The target is a cation transporter from Clostridium.

Target sequence: MKSVLRVGNICSVNDVNKVRNVVSQNEGVVACYINKENKIVEIIYDNYLLKLDDIIESIESLGYFIE

Starting antibody Fv, numbered sequentially along each chain: VH: QVQLVQSGAEVKKPGSSVKVSCKASGGSISKNRASWVRQAPGQGLEWMGWIVGLVDIINYAQKFQGRVIITADESSNTAYMELNSLKSEDTAVYYCAKDELLRDGPGQPYKYIPFGIWGQGTMVTVSS VL: DIVLTQTPLSLPVSLGDQASISCRSSQSLLDSYGRTRLHWYLQKPGQSPKLLIYKVSDRASGVPDRFSGSGSGTDFTLKISRVEAEDLGVYFCSQDYDQRVFTFGAGTKLELK

Modelled complex:
Amino acid sequence: MKSVLRVGNICSVNDVNKVRNVVSQNEGVVACYINKENKIVEIIYDNYLLKLDDIIESIESLGYFIE
Amino acid sequence: QVQLVQSGAEVKKPGSSVKVSCKASGGSISKNRASWVRQAPGQGLEWMGWIVGLVDIINYAQKFQGRVIITADESSNTAYMELNSLKSEDTAVYYCAKDELLRDGPGQPYKYIPFGIWGQGTMVTVSS
Amino acid sequence: DIVLTQTPLSLPVSLGDQASISCRSSQSLLDSYGRTRLHWYLQKPGQSPKLLIYKVSDRASGVPDRFSGSGSGTDFTLKISRVEAEDLGVYFCSQDYDQRVFTFGAGTKLELK
């Protein structure tokens, strides 16, 4: 499963690292690609183990906004 | 298991400022949103703002923008709310509340729990 | 800001009654990802608020199953199947639809007749 999110308040490399880490903590995430410049987060995951909502909530728990 | 303990009651004069503390134990104050909510006597709940200290992301309610300063200190595991230019209308109990990111067990998805933990409240009285 | 209107503001009951509390939002709380961020809190006399229900229908840890939440869009309901003395207090609905701003309903006081 591939999902694409826009995270409006990613500004720095530190933000990229924090978002990648919190996404990757969920079992079932295969890959997480982040483009800091356009604020796009691409996630490849096993949708039998993990729903998109779980990934979104992990990102939001750090104070990042999903647009 | 996670607890929030707030500083004691304060009596203030109009025009002064107050700074209320909220110390966490059994969990981090900085990893998730730490919010401040107030309740005037006999009234409902009014959200003031939140901070995620780990990433320095802050959001204030528009009503309090310019008067409220919310901070978090990771080393002391404490959040603070400072309210400036106090008026009698600011007499209220001030609560801190914390979100949680929890899972039911290994391999389970994390769940985001809004305002899952509340402090005991701090009475601030503003009177001449 | 999104306004939450609770009805009734006061709900007198006898122990064992079913209670039903309404929360209406000034706009739909259904987001583009199919999520609805509407929550319920109970404040017992002399205590801090406590999370009861989150995301419409999910019970917080330790909350008895006599509490249930339902609704969609703009209309939400909290039900208590059989009121017990420990359930008395003020119930608040709350929303954080955009994850930036919280608002609360005015509260519903559940009290003995």

All structures and outcomes described here were computed, and no binding was measured.

## Variant 1: VH position 55

With tyrosine in place of VH Val55, the antibody was predicted to bind more weakly. This CDR-H2 valine had rested against target Lys18 and Tyr64. The variant could not be placed reliably on the target, so crowding by the larger ring is only an inference.

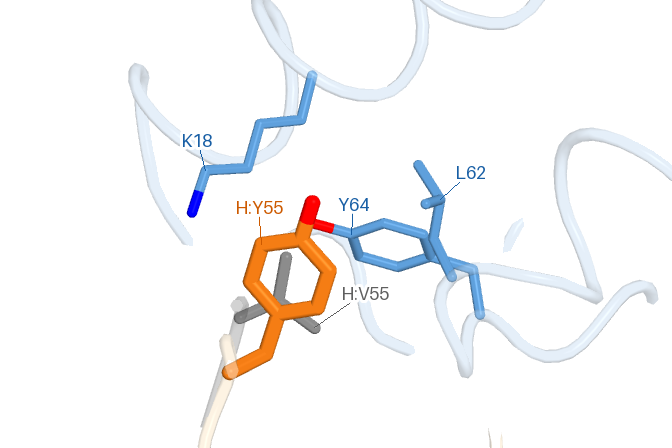
Tyrosine (orange) in place of VH Val55 (gray), with target Lys18, Leu62 and Tyr64 (blue). These views use one predicted model apiece and draw its polar contacts as dashes; only those that persist from model to model count as bonds in the text.

## Variant 2: VH position 31

Leucine in place of VH Lys31 made predicted binding much weaker. The CDR-H1 lysine had only grazed target Ser61 and Leu62, and the new complex was uncertain. Such light contacts did not explain the loss.

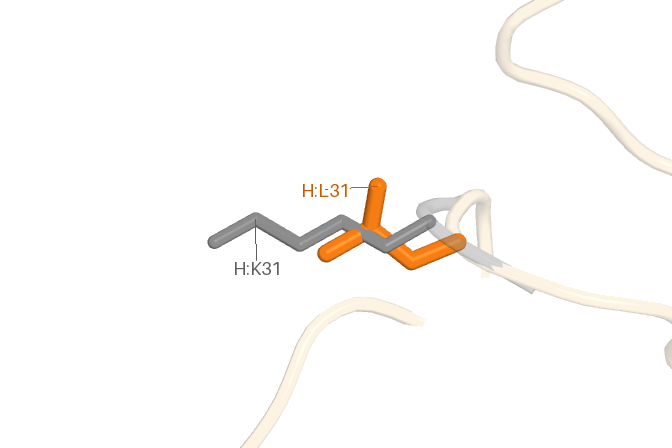
Leucine in place of VH Lys31, with no target residue near enough to draw.

## Variant 3: VH position 110

Predicted affinity decreased with phenylalanine in place of VH Tyr110, in CDR-H3. The ring still lay against target Gln25 and also reached Asn26, while VH Arg103 gained a hydrogen bond to the target Gln25 backbone. These added contacts left the cost of removing the hydroxyl unexplained.

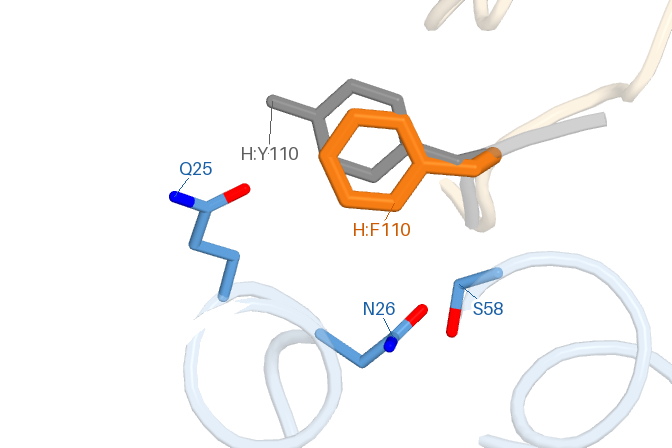
Phenylalanine in place of VH Tyr110, with target Gln25, Asn26 and Ser58.

## Variant 4: VL position 35

Tyrosine in place of VL Arg35 was predicted to be highly damaging. The CDR-L1 arginine had touched target Asp53 and formed a salt bridge with target Glu60. No dependable binding geometry emerged, but a neutral ring probably suited this acidic patch less well than a positive charge.

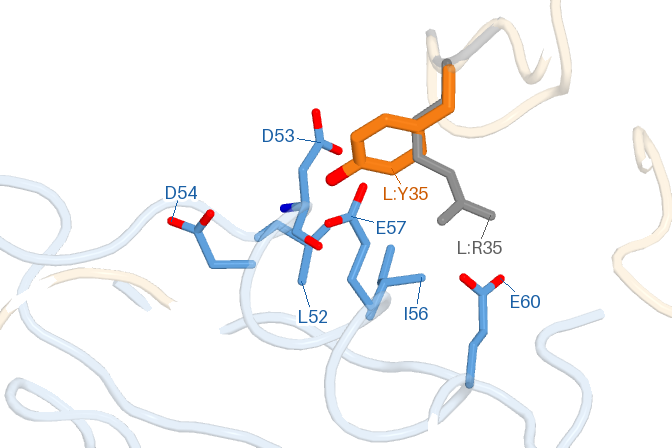
Tyrosine in place of VL Arg35, overlaid on the earlier pose, with target Asp53, Glu57 and Glu60.

## Variant 5: VH 54 and 112, VL 99 and 100

This variant put phenylalanine in place of VH Leu54, leucine in place of VH Tyr112, methionine in place of VL Gln99 and isoleucine in place of VL Arg100. Predicted binding was weaker.

VH Leu54 had contacted target Lys18, and VH Tyr112 had covered target Glu57, Glu60 and Ser61. In CDR-L3, Arg100 had met target Phe65, and Gln99 had donated a hydrogen bond to target Glu60, which methionine cannot do. The new arrangement was uncertain, and no single swap could be blamed.

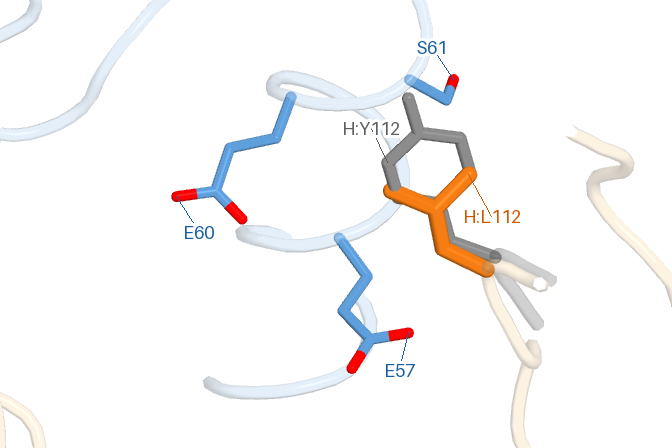
Leucine in place of VH Tyr112, with target Glu57, Glu60 and Ser61.

## Variant 6: VH 54 and 109, VL 37

Aspartate in place of VH Leu54, threonine in place of VH Pro109 and tyrosine in place of VL Arg37 together decreased predicted affinity sharply. The original residues had touched target Lys18, Asp54 and, faintly, Glu60, respectively. Adding an acid and removing a base may have disfavored this largely acidic site, though there was no trustworthy complex to support that reading.

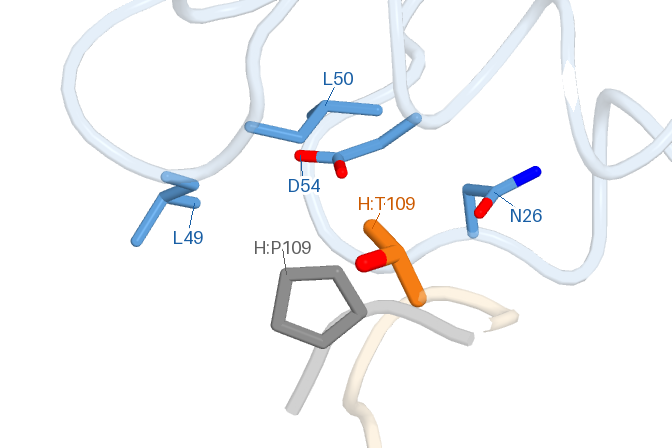
Threonine in place of VH Pro109, with target Asn26, Leu49, Leu50 and Asp54.

## Variant 7: VH 55 and 107, VL 33

With isoleucine in place of VH Val55, proline in place of VH Gly107 and asparagine in place of VL Tyr33, predicted binding was far weaker. VH Val55 had met target Lys18 and Tyr64, while VH Gly107 had skimmed target Glu27. VL Tyr33 had covered target Leu5, Ile56 and Ile66 and hydrogen-bonded to the target Glu67 backbone. The new contacts were unresolved, but uncovering that hydrophobic patch or stiffening CDR-H3 could have contributed.

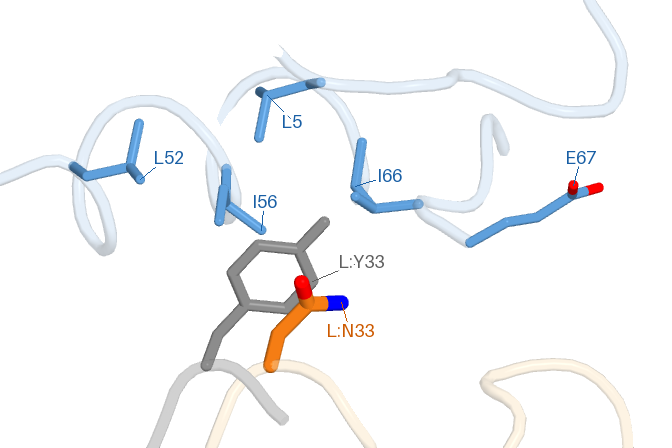
Asparagine in place of VL Tyr33, with target Leu5, Ile56, Ile66 and Glu67.

## Variant 8: VH position 57

Leucine in place of VH Ile57 greatly decreased predicted affinity. The CDR-H2 isoleucine had lain against target Gly63 and Tyr64, whereas the variant had no convincing placement. Because the two side chains match in size, the position of the branch may have mattered.

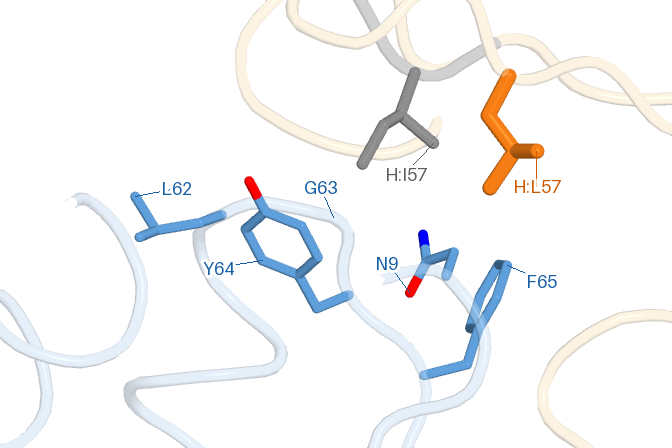
Leucine in place of VH Ile57, with target Gly63, Tyr64 and Phe65.

## Variant 9: VH position 55

With threonine in place of VH Val55, the antibody was predicted to bind more tightly. Threonine kept the contacts with target Lys18 and Tyr64, reached target Leu62 and hydrogen-bonded to its backbone. It likely helped by offering a hydroxyl within a valine-like shape, without tyrosine's bulk. This variant replaced the starting antibody as the best design so far.

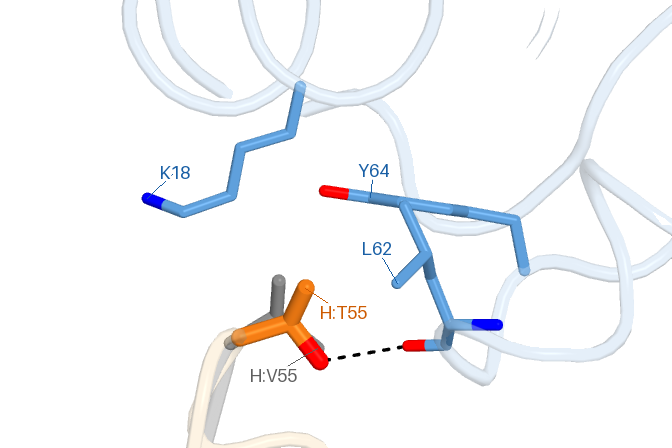
Threonine in place of VH Val55, with target Lys18, Leu62 and Tyr64.

## Variant 10: VH position 52

Histidine in place of VH Val52 was predicted to be severely damaging. The CDR-H2 valine had made a hydrophobic contact with target Leu62. A larger, more polar ring presumably fitted poorly, although its contacts could not be established.

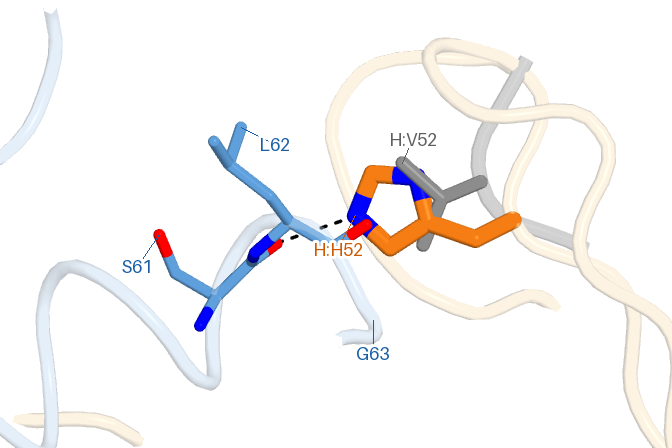
Histidine in place of VH Val52, with target Ser61, Leu62 and Gly63.

## Variant 11: VH 110, 112 and 115

CDR-H3 received phenylalanine in place of VH Tyr110, tryptophan in place of VH Tyr112 and methionine in place of VH Phe115, and predicted affinity increased.

VH Phe110 stayed against target Gln25. VH Trp112 kept target Glu57 and Ser61 and added Glu60, but lacked the tyrosine's backbone hydrogen bond to Glu57. Neither residue at VH 115 consistently touched the target. Elsewhere, VL Arg37 gained a salt bridge with target Glu57. No swap could be credited alone, and all three were carried forward alongside VH Thr55.

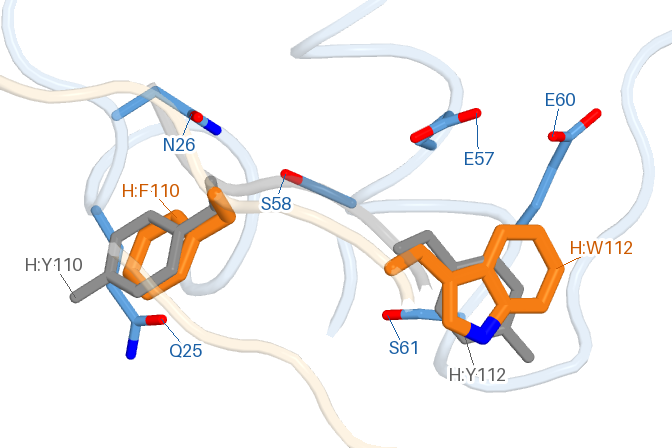
Tryptophan in place of VH Tyr112 and phenylalanine in place of VH Tyr110, with target Gln25, Glu57, Glu60 and Ser61.

## Variant 12: VH position 110

Tyrosine in place of VH Phe110 left predicted binding about the same. Both rings leaned on target Gln25. Set beside variant 3, this suggested that the hydroxyl's value depended on the surrounding sequence. The best design so far kept phenylalanine.

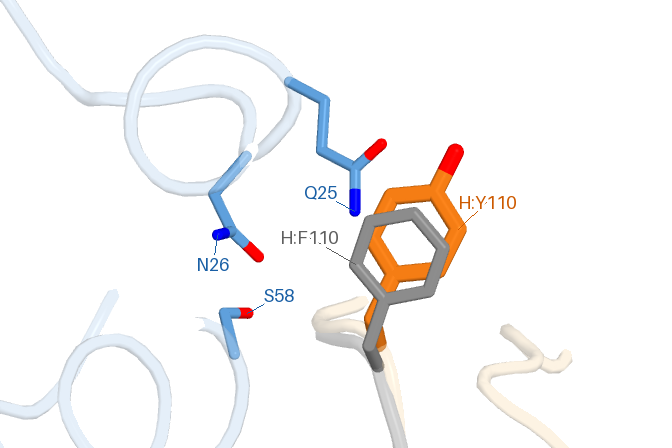
Tyrosine in place of VH Phe110, with target Gln25, Asn26 and Ser58.

## Variant 13: VH 112, VL 33 and 35

A variant with lysine in place of VH Trp112, phenylalanine in place of VL Tyr33 and leucine in place of VL Arg35 was predicted to bind much more weakly. The tryptophan had spanned target Glu57, Glu60 and Ser61, and the tyrosine had covered target Leu5, Ile56 and Ile66. No reliable complex emerged. Losing the arginine's salt bridge to target Glu60 was a plausible cause, as in variant 4, but was not isolated here.

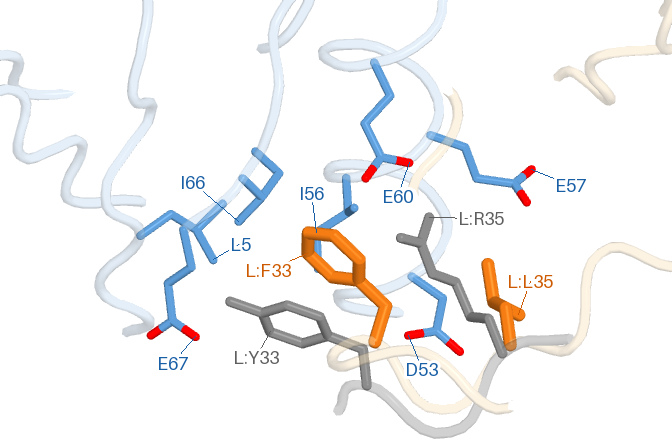
Phenylalanine in place of VL Tyr33 and leucine in place of VL Arg35, overlaid on the earlier pose, with target Leu5, Asp53, Ile56 and Glu60.

## Variant 14: VH 54 and 110, VL 33 and 99

The swaps were tyrosine in place of VH Leu54, histidine in place of VH Phe110, aspartate in place of VL Tyr33 and methionine in place of VL Gln99. Predicted affinity decreased.

VH Tyr54 kept its hold on target Lys18 and added Leu62, VH His110 traded target Gln25 for a hydrogen bond to Asn26, and VL Met99 remained against target Glu60. VL Asp33 gave up the hydrophobic patch and sat near target Glu60, where like charges probably repelled. Contacts from VH Gly107, VH Pro109 and VL Arg35 to target Glu27, Asp54 and Asp53, respectively, also disappeared, so the cost may have been shared.

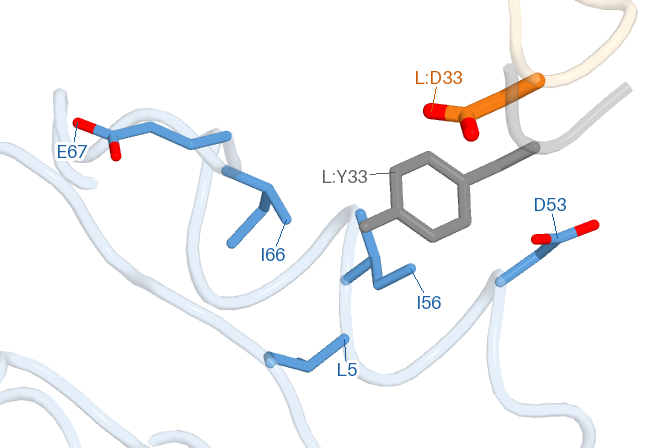
Aspartate in place of VL Tyr33, with target Leu5, Asp53, Ile56 and Ile66.

## Variant 15: VH 33, 110 and 112, VL 100

Proline in place of VH Arg33, tyrosine in place of VH Phe110, leucine in place of VH Trp112 and lysine in place of VL Arg100 were together predicted to be advantageous.

In CDR-H1, Pro33 settled against target Ser61, which arginine had only brushed. VH Tyr110 and Leu112 preserved their predecessors' contacts and added hydrogen bonds from their backbones to target Asn26 and Glu57, respectively. VL Lys100 left target Phe65 and scarcely reached Glu60.

Elsewhere, VH Lys111 gained a salt bridge with target Asp54, VL Arg35 reached target Ile56, and VL Arg37 switched its salt bridge from target Glu57 to Glu60. VH Gly107 lost its hydrogen bond to target Glu27, and VL Gln99 its contact with target Glu60. Better pairing along the acidic helix may explain the net gain. All four swaps were carried forward.

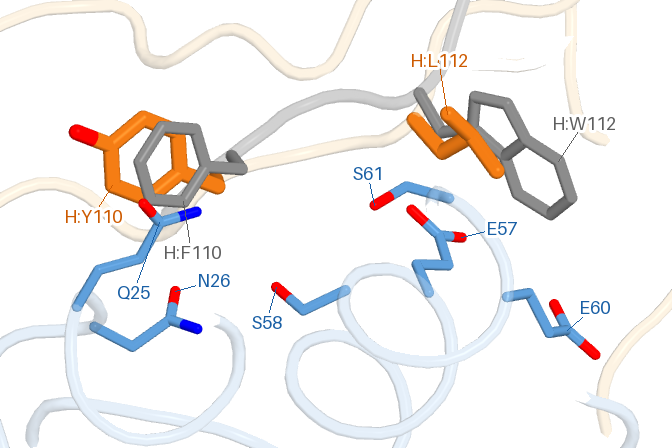
Leucine in place of VH Trp112 and tyrosine in place of VH Phe110, with target Gln25, Asn26, Glu57 and Glu60.

## Variant 16: VH 109, 110 and 112, VL 35

Valine in place of VH Pro109, histidine in place of VH Tyr110, glutamine in place of VH Leu112 and glutamate in place of VL Arg35 made predicted binding far weaker. The CDR-H3 residues had engaged target Asp54, Gln25, Asn26, Glu57, Glu60 and Ser61, and the arginine had paired with target Glu60. Charge reversal beside those acids was a likely contributor, although the variant's placement remained uncertain.

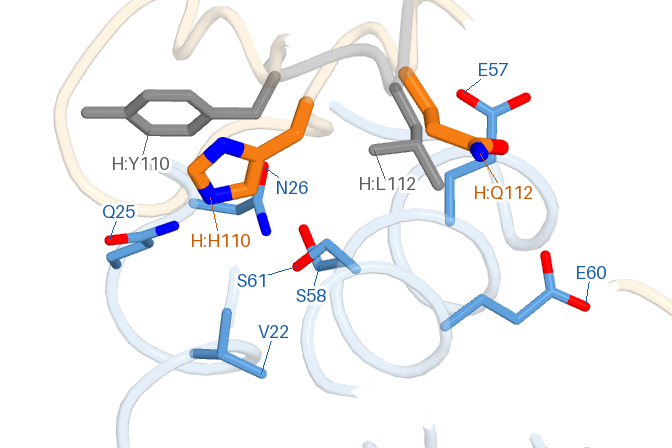
Glutamine in place of VH Leu112 and histidine in place of VH Tyr110, with target Gln25, Asn26, Glu57 and Glu60.

## The overall best design

Variant 15 was the best overall and was predicted to bind far more tightly than the starting antibody. It differed by VH Pro33, Thr55, Leu112 and Met115, and VL Lys100.

Final sequence: VH: QVQLVQSGAEVKKPGSSVKVSCKASGGSISKNPASWVRQAPGQGLEWMGWIVGLTDIINYAQKFQGRVIITADESSNTAYMELNSLKSEDTAVYYCAKDELLRDGPGQPYKLIPMGIWGQGTMVTVSS VL: DIVLTQTPLSLPVSLGDQASISCRSSQSLLDSYGRTRLHWYLQKPGQSPKLLIYKVSDRASGVPDRFSGSGSGTDFTLKISRVEAEDLGVYFCSQDYDQKVFTFGAGTKLELK

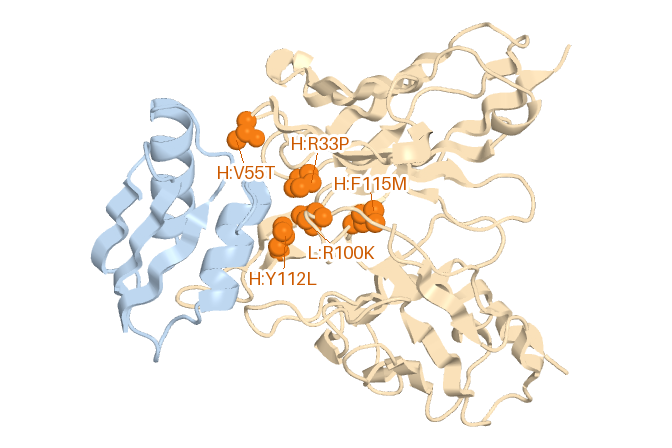
The final complex, with the target pale blue, the antibody pale orange and side chains changed from the start as orange spheres.

## What the predictions favored

Opposite the target's acidic helix (Asp53, Asp54, Glu57 and Glu60), the predictions favored positive side chains: VL Arg35, Arg37 and Lys55, and VH Lys111. Every variant lacking VL Arg35 was predicted to bind much more weakly. They also favored VL Tyr33 over the hydrophobic patch of target Leu5, Ile56 and Ile66, although it was never swapped alone.

Around target Lys18 and Leu62 to Phe65, the preference was for a closely fitting CDR-H2, with hydrophobic Trp50, Val52, Leu54 and Ile57 and a small, hydrogen-bonding Thr55, the only swap that helped in isolation. In CDR-H3, the favored designs held tyrosine or phenylalanine at 110, against target Gln25, and leucine or an aromatic residue at 112, across the acidic helix.

The predictions argued against acids at VL 33 or 35, rings at VH 52 or 55, and leucine at VH 31 or 57, where neither a marginal contact nor a conservative swap made a change safe.